# Antibody replacements against a putative acyl carrier protein from Christensenella

Target, the Christensenella putative acyl carrier protein: MFEKIVSILQEYSGEDKSLIVPEARLTADLGLNSLDVISIVVAFEDEFGVEISNEDLRTFQRVSDIEAYLEQHAARR

Starting antibody Fv, numbered sequentially along each chain: VH: EVKLQESGGGLVQPGGSLKLSCATSGFTFSDYRMYWVRQTPEKRLEWVAYINTDGSFTYYPDTVKGRFTISRDNAKNTLYLQMSRLKSEDTAMYYCARRGRGFRGDYWGQGTTVTVSS VL: DIVLTQSPSSLSASLGDTITITCHASQNIYILLSWYQQKPGNIPKLLIYKASNLETGVPSRFSGSGSGTGFTLTISSLQPEDIATYYCQQLYRKPRTFGGGTKLEIK

The two are predicted to dock like this:
């Protein structure tokens, strides 16, 4: 899971994968603006088969927020 | 050079089945999400099947759900569309497509024609 | 499903004209809209992604704008090779729906 998250985030941020750590901030550390985040959320939905509400996407500030969300919601059940 | 080559189209009767293939080259196939789009004789475009990088997630619109199955073989760099219980409204040109990174650089194949008529 | 309504459905214009084509989404899709060009006998080709960004190799006379529910494609200085049908596509929700198309003819 985390490797796919990093791959998608690298695709949009252009940062070295080594900088994409759980505590990295999407805007401040990775340089992603709000439109980038919306685009990235769509990429996560496409890869993990989830639907991420606008309310939930507004809570994403760090890479770890995305990881925690996907671990909770991307279950196949 | 990115290449997508569809095959397997043809004439089939209503209720019949057909399997489309899409051979790919020129990119790391397993890194890309893939989809099928069809263009009807009326020139309408319809997104009909979607698959993620490892095949663990697929999506179908209601018009084809339960009748179409998208699959991929990453070892063979090939995408598939199994179509069953075909209807006349499934008549279209079927395109294999690679979802581009960052919503750019999408590539479509040349298409294969499926005709469903009695 | 998100419905995209293109206007007009067909358009006739002269060489050198500037034309606009609109695409209205039934709900907010932010900027996640692409424009495709399909020349007669050819496959659709991506022109514009994320509402306003030109794909590689697309002439600068093509431009896109809009966000939310209202989007426009503008073609300035129309050329003979611009004869095509133009489609918008939203990429915000599944299924990734298309507009009905706008057929452009040069008179």
């Amino acid at each position: 899971m985390f490797e796919k998250i990093v791959s998608i985030l690298q695709e949009y941020s252009g940062e070295d994968k080594s900088l994409i750590v759980p505590e990295a901030r999407l805007t401040a550390d990775l340089g992603l603006n709000s439109l980038d985040v919306i685009s990235i959320v769509v990429a996560f939905e496409d890869e993990f088969g989830v639907e991420i509400s606008n309310e939930d996407l507004r809570t994403f500030q760090r890479v770890s927020d995305i990881e925690a969300y996907l671990e909770q919601h991307a279950a196949r059940r | 050079e990115v290449k997508l080559q569809e095959s397997g189209g043809g004439l089939v009767q209503p209720g019949g089945s057909l399997k489309l293939s899409c051979a790919t080259s020129g990119f790391t196939f397993s890194d890309y999400r893939m989809y099928w789009v069809r263009q009807t004789p009326e020139k309408r475009l319809e997104w009909v099947a979607y698959i993620n990088t490892d095949g663990s997630f697929t999506y179908y619109p209601d018009t084809v759900k339960g009748r179409f199955t998208i699959s991929r073989d990453n070892a063979k760099n090939t995408l598939y569309l199994q179509m069953s219980r075909l209807k006349s409204e499934d008549t279209a040109m079927y395109y294999c497509a690679r979802r581009g990174r960052g919503f750019r650089g999408d590539y479509w194949g040349q298409g294969t024609t499926v005709t469903v008529s009695s | 499903d998100i419905v995209l309504t293109q206007s007009p459905s067909s358009l006739s214009a002269s060489l050198g004209d500037t034309i606009t084509i609109t695409c209205h989404a039934s709900q907010n899709i932010y900027i996640l809209l692409s424009w495709y060009q399909q020349k007669p006998g050819n496959i659709p080709k991506l022109l514009i992604y994320k509402a306003s960004n030109l794909e590689t190799g697309v002439p600068s006379r093509f431009s896109g704008s809009g966000s939310g529910t209202g989007f426009t494609l503008t073609i300035s200085s129309l050329q003979p090779e611009d004869i095509a049908t133009y489609y918008c596509q939203q990429l915000y929700r599944k299924p990734r729906t298309f507009g009905g198309g706008t057929k452009l003819e040069i008179k």

All structures and binding effects here were computed, so each is a prediction and none a measurement.

## Heavy-chain Arg33 to Lys

The predicted verdict on heavy-chain Arg33 to Lys was detrimental. Arginine had formed salt bridges with target Glu11 and Glu47, whereas lysine only rested against Asp46 and Glu47. Positive charge alone seemed insufficient, perhaps because lysine lacks arginine's reach and broad guanidinium group.

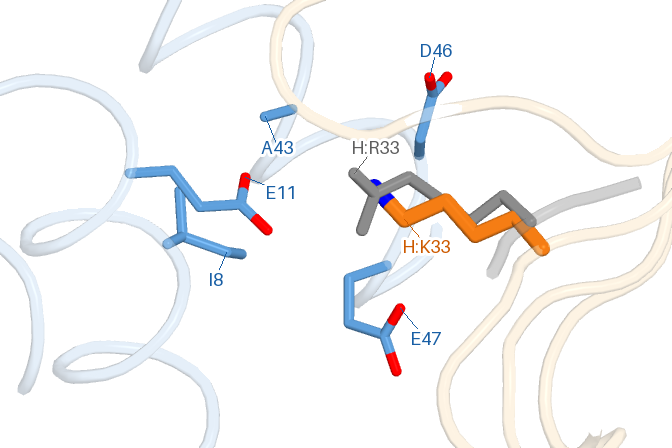
Heavy-chain Arg33 (gray) to Lys (orange), with target Glu11, Asp46 and Glu47 in blue. Dashes in these pictures mark polar contacts in a single prediction; the discussion ignores those that don't recur across predictions.

## Heavy-chain Asn52 to Glu and Phe57 to Tyr

Together, heavy-chain Asn52 to Glu and Phe57 to Tyr strongly disfavored predicted binding. Asn52 had hydrogen-bonded to the backbone of target Glu47, and Phe57 had lain against target Gly49. The candidate could not be placed reliably, leaving its contacts unknown, though repulsion between the new glutamate and Glu47 was plausible.

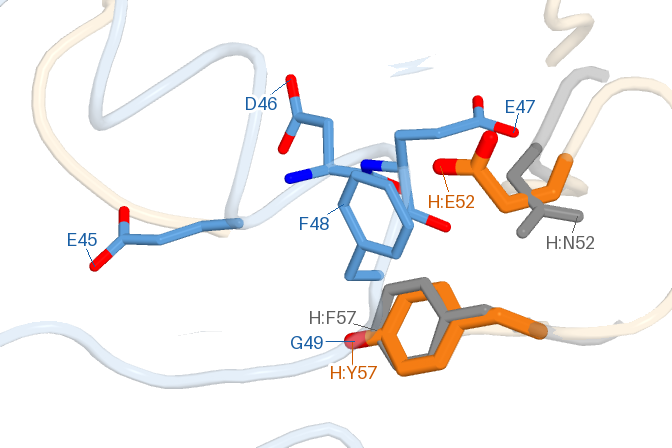
Heavy-chain Asn52 to Glu and Phe57 to Tyr, overlaid on the earlier pose near target Glu47 and Gly49.

## Heavy-chain Phe57 to Tyr

Scoring heavy-chain Phe57 to Tyr alone suggested unchanged binding, and it was not kept. The ring still met target Gly49 and now also reached Asp46. This tolerance pointed to heavy-chain Glu52 as the likely liability in the preceding candidate.

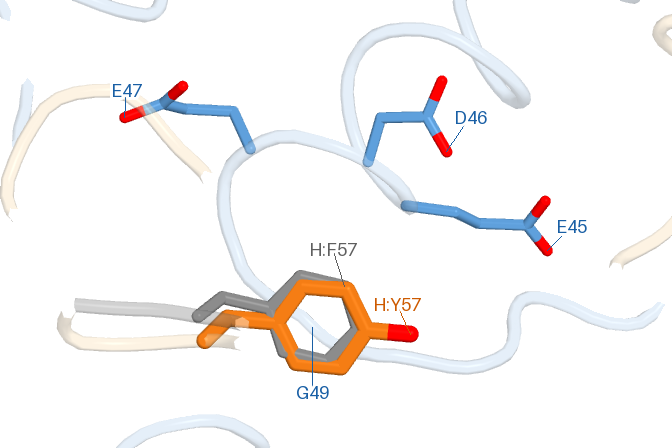
Heavy-chain Phe57 to Tyr beside target Asp46 and Gly49.

## Heavy-chain Arg33 to Thr and light-chain Leu32 to Ile

The computed consequence of heavy-chain Arg33 to Thr with light-chain Leu32 to Ile was weakened binding. The short, neutral threonine gave up the salt bridges to target Glu11 and Glu47, while the light-chain packing shifted from target Val42 to Ser39. Lost charge pairing probably mattered, although the replacements were not separated.

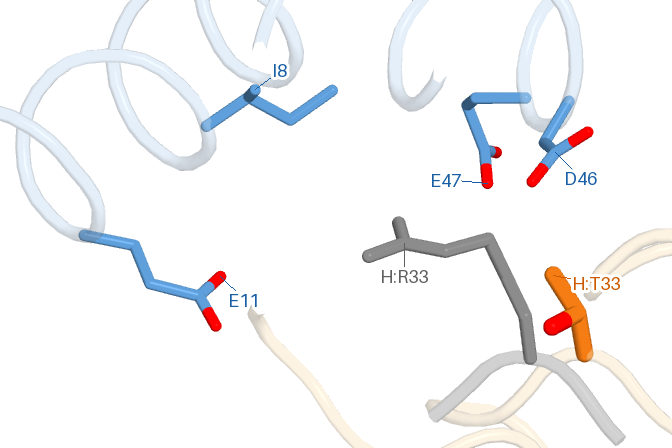
Heavy-chain Arg33 to Thr near target Glu11 and Glu47.

## Heavy-chain Phe57 to Asn and light-chain Lys94 to Arg

Heavy-chain Phe57 to Asn with light-chain Lys94 to Arg was judged inconsequential for predicted binding. Asparagine stayed against target Gly49 and added a hydrogen bond to the Glu47 backbone. Arginine lost lysine's salt bridge to target Asp46 and merely grazed that region, while heavy-chain Phe103 left target Val42. Gains and losses may have cancelled, and neither replacement was kept.

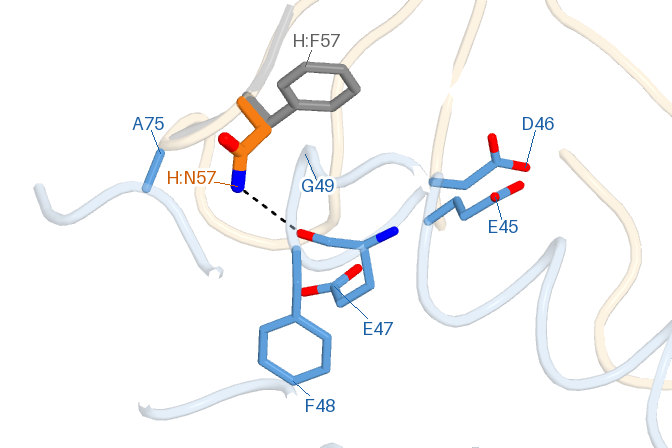
Heavy-chain Phe57 to Asn beside target Glu47 and Gly49.

## Heavy-chain Phe57 to Tyr and Phe103 to Leu

Heavy-chain Phe57 to Tyr and Phe103 to Leu had a neutral influence on modeled binding. Tyrosine again met target Asp46 and Gly49. Phe103 had covered target Tyr12, Ser39 and Val42, but leucine only brushed Tyr12. Since the tyrosine alone had been neutral, that aromatic packing appeared dispensable. The starting design remained the running best.

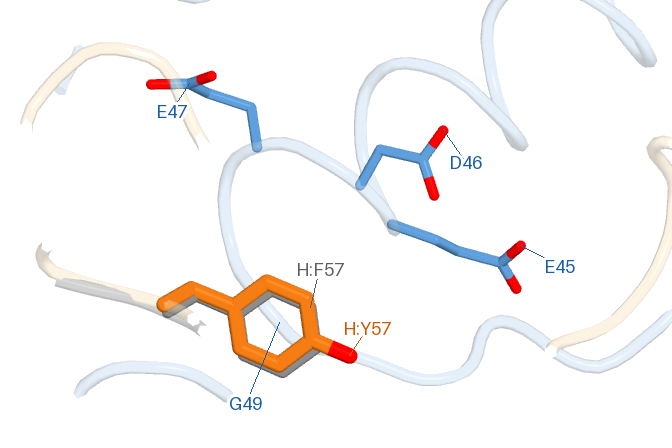
Heavy-chain Phe57 to Tyr with target Asp46, Glu47 and Gly49.

## Heavy-chain Thr53 to Glu

Modeling heavy-chain Thr53 to Glu suggested poorer binding. Threonine had nestled against target Glu47, hydrogen-bonding to it through both backbone and side chain. Glutamate lost those bonds and set one negative charge beside another, probably turning attraction into repulsion. Neighboring heavy-chain Asn52 also lost its packing against Glu47.

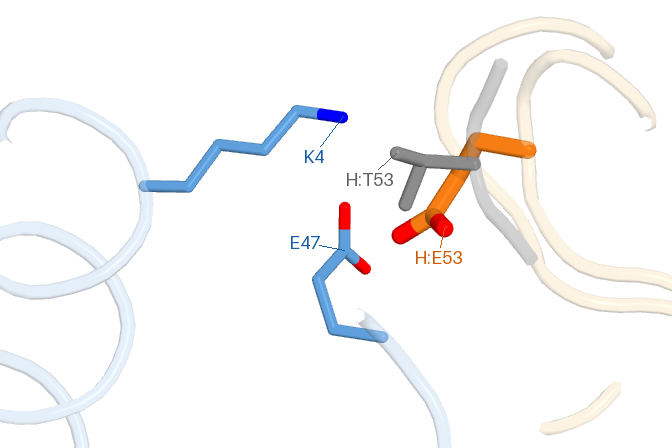
Heavy-chain Thr53 to Glu near target Lys4 and Glu47.

## Light-chain Arg93 to Lys and Lys94 to Arg

Light-chain Arg93 to Lys with Lys94 to Arg resulted in stronger predicted binding, and both entered the running best. Position 93 surrendered its salt bridge to target Glu45 and found no lasting partner. Arg94 preserved the bridge to target Asp46 and added hydrogen bonds to the backbone of Glu45 and Val50, as a guanidinium group's several donors allow.

The same arginine had scarcely engaged when position 93 was arginine and heavy-chain 57 was asparagine, so its value seemed to depend on context.

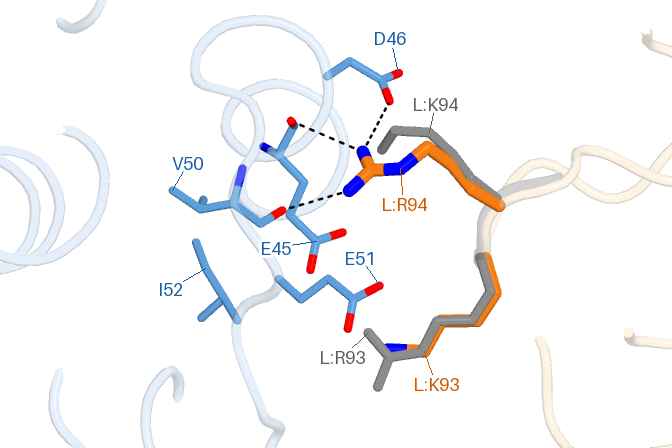
Light-chain Arg93 to Lys and Lys94 to Arg with target Glu45, Asp46 and Val50.

## Light-chain Leu91 to Gln

The computed verdict on light-chain Leu91 to Gln was inconsequential, and leucine stayed. Both side chains only skimmed target Val42, which may explain why added polarity mattered little. Elsewhere, heavy-chain Ser56 came against target Arg77 without evident benefit.

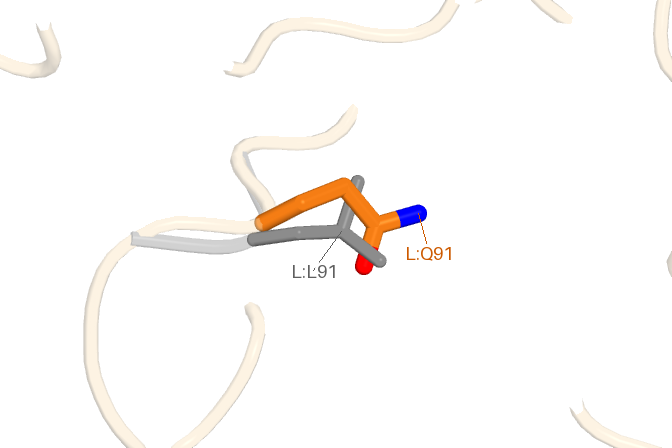
Light-chain Leu91 to Gln, with no target residue near enough to draw.

## Heavy-chain Arg33 to Lys and light-chain Tyr30 to Ser

Within the binding region, heavy-chain Arg33 to Lys and light-chain Tyr30 to Ser disfavored predicted binding. Lysine gained a hydrogen bond to the backbone of target Ala43 but again missed the Glu47 salt bridge. Serine retained contact with target Ile38 while losing tyrosine's packing against Leu35 and hydrogen bond to Asn54. Because lysine had been unfavorable alone, serine's share remained uncertain.

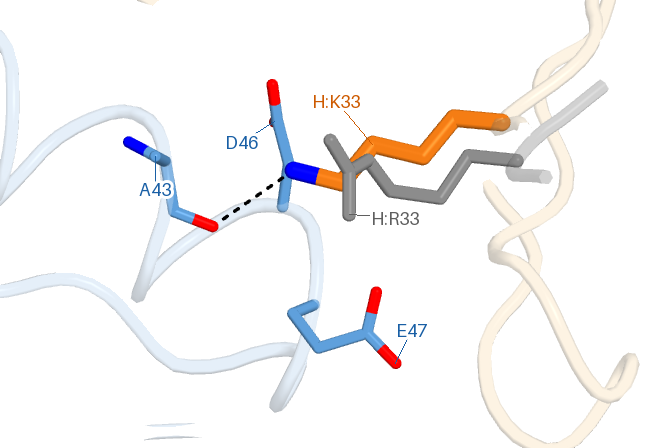
Heavy-chain Arg33 to Lys near target Ala43, Asp46 and Glu47.

## Light-chain Tyr92 to Lys and Arg96 to Lys

Scoring light-chain Tyr92 to Lys with Arg96 to Lys suggested better binding, and both were carried forward. Tyr92 had leaned on target Ile38 and hydrogen-bonded to Asn54, whereas Lys92 only approached Ile38, Val42 and Glu45. Lys96 maintained the salt bridge to target Asp46, against which heavy-chain Phe57 now also packed. These contacts did not readily explain the gain, though extra positive charge may have suited the acidic surface.

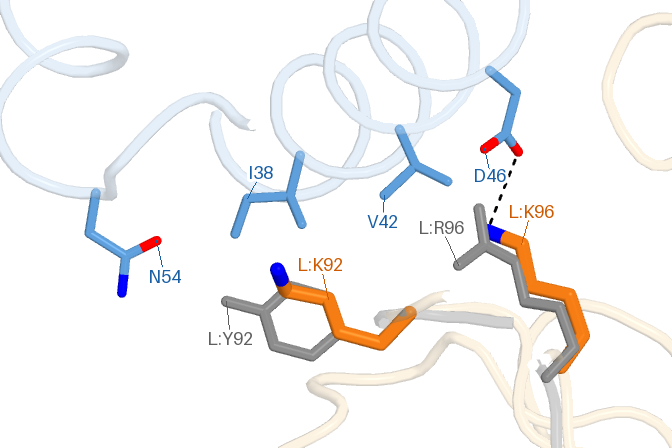
Light-chain Tyr92 to Lys and Arg96 to Lys with target Ile38, Asp46 and Asn54.

## Light-chain Leu91 to Trp and Arg94 to Lys

The predicted consequence of light-chain Leu91 to Trp with Arg94 to Lys was weakened binding. Despite its bulk, tryptophan made only glancing contact with target Val42 and Asp46. Lysine kept the Asp46 salt bridge but lost arginine's hydrogen bond to the target Glu45 backbone. That loss was a plausible cause, but a cost from tryptophan could not be excluded.

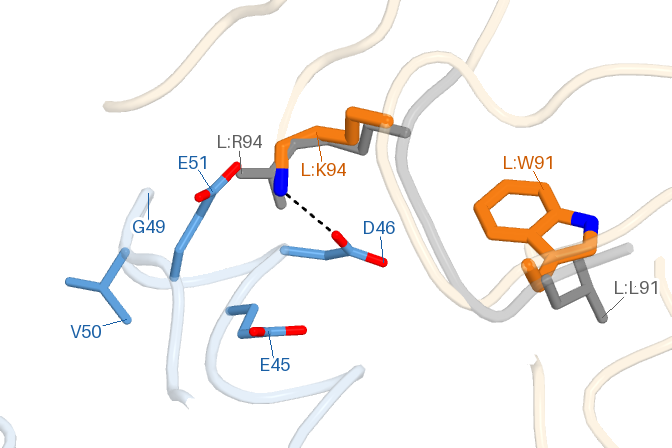
Light-chain Leu91 to Trp and Arg94 to Lys with target Glu45, Asp46 and Val50.

## Heavy-chain Phe103 to Asn and light-chain Arg94 to Gly

Heavy-chain Phe103 to Asn with light-chain Arg94 to Gly was computed to be detrimental. Asparagine lost the ring's contact with target Tyr12, and glycine, lacking a side chain, held neither Asp46 nor the Glu45 backbone. Light-chain Leu32 gained packing against target Val42, and light-chain Lys93 a salt bridge to target Glu51, without compensating. Given the earlier tolerance of leucine at heavy-chain 103, removing the arginine seemed the likelier cause.

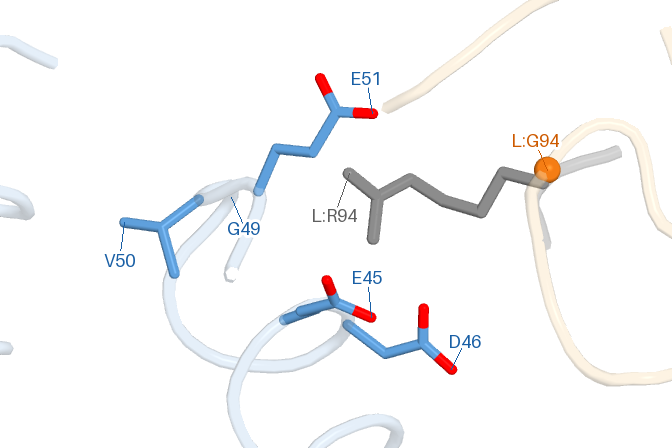
Light-chain Arg94 to Gly near target Glu45, Asp46 and Glu51.

## Heavy-chain Tyr50 to His

Heavy-chain Tyr50 to His favored predicted binding and joined the running best. Like tyrosine, histidine lay against target Asp46 and hydrogen-bonded to its backbone, so its own contacts did not explain the difference. Heavy-chain Arg33 gained packing against target Asp46 and Glu47, while heavy-chain Phe103 left target Tyr12. The smaller ring may have let Arg33 settle closer to the acidic pair.

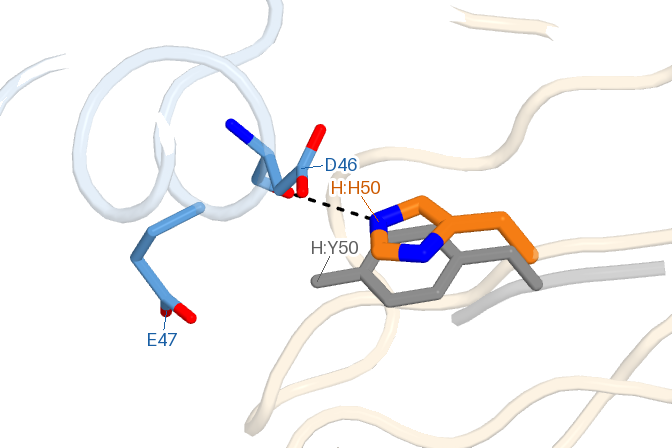
Heavy-chain Tyr50 to His beside target Asp46 and Glu47.

## Heavy-chain Asp54 to Gln and light-chain Lys96 to His

Modeling heavy-chain Asp54 to Gln with light-chain Lys96 to His suggested poorer binding. Glutamine removed a negative charge near target Glu47 but sacrificed the salt bridge to target Lys4. Histidine, usually uncharged, lost the bridge to target Asp46. A new hydrogen bond from heavy-chain Thr53 to Lys4 and renewed packing of heavy-chain Phe103 against target Tyr12 did not offset the change. Either broken bridge could have been responsible.

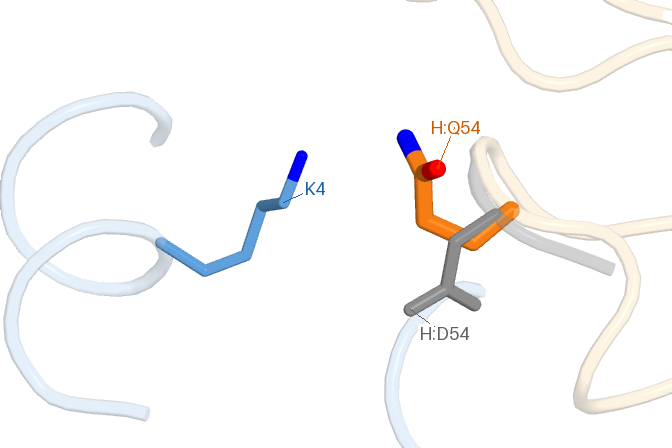
Heavy-chain Asp54 to Gln beside target Lys4.

## The resulting design and the target's preferences

The overall best combined heavy-chain Tyr50 to His with light-chain Tyr92 to Lys, Arg93 to Lys, Lys94 to Arg and Arg96 to Lys. It was predicted to bind far better than the starting design, through a confidently modeled interface.

Final sequence: VH: EVKLQESGGGLVQPGGSLKLSCATSGFTFSDYRMYWVRQTPEKRLEWVAHINTDGSFTYYPDTVKGRFTISRDNAKNTLYLQMSRLKSEDTAMYYCARRGRGFRGDYWGQGTTVTVSS VL: DIVLTQSPSSLSASLGDTITITCHASQNIYILLSWYQQKPGNIPKLLIYKASNLETGVPSRFSGSGSGTGFTLTISSLQPEDIATYYCQQLKKRPKTFGGGTKLEIK

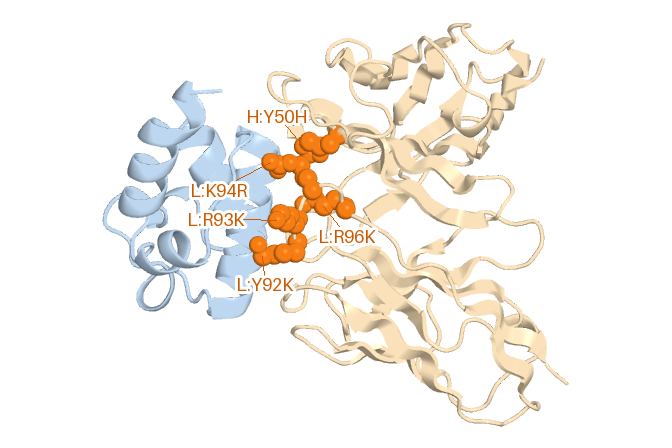
The final complex, with the target pale blue, the antibody pale orange and the replaced side chains as orange spheres.

The predictions favored surrounding target Asp46 and Glu47 with positive charges and hydrogen-bond donors. Glu47 was best served by arginine at heavy-chain 33 and the small, neutral, polar heavy-chain Asn52 and Thr53. Asp46 paired with heavy-chain Arg99 and light-chain Arg94 and Lys96, and histidine was preferred to tyrosine beside it at heavy-chain 50. Light-chain Arg94, alongside Lys93, also engaged the target backbone.

Around this center, heavy-chain Asp54 and Arg101 bridged to target Lys4 and Glu11, while light-chain Tyr30, Ile31 and Leu32 covered the target's hydrophobic Leu35, Ile38 and Val42. Heavy-chain 57 and 103 and light-chain 91 tolerated some variation. The predictions argued against glutamate at heavy-chain 53 and probably 52, against lysine or probably threonine at heavy-chain 33, and against combinations that removed salt bridges to Asp46 or the backbone bonding of light-chain Arg94 without adequate compensation.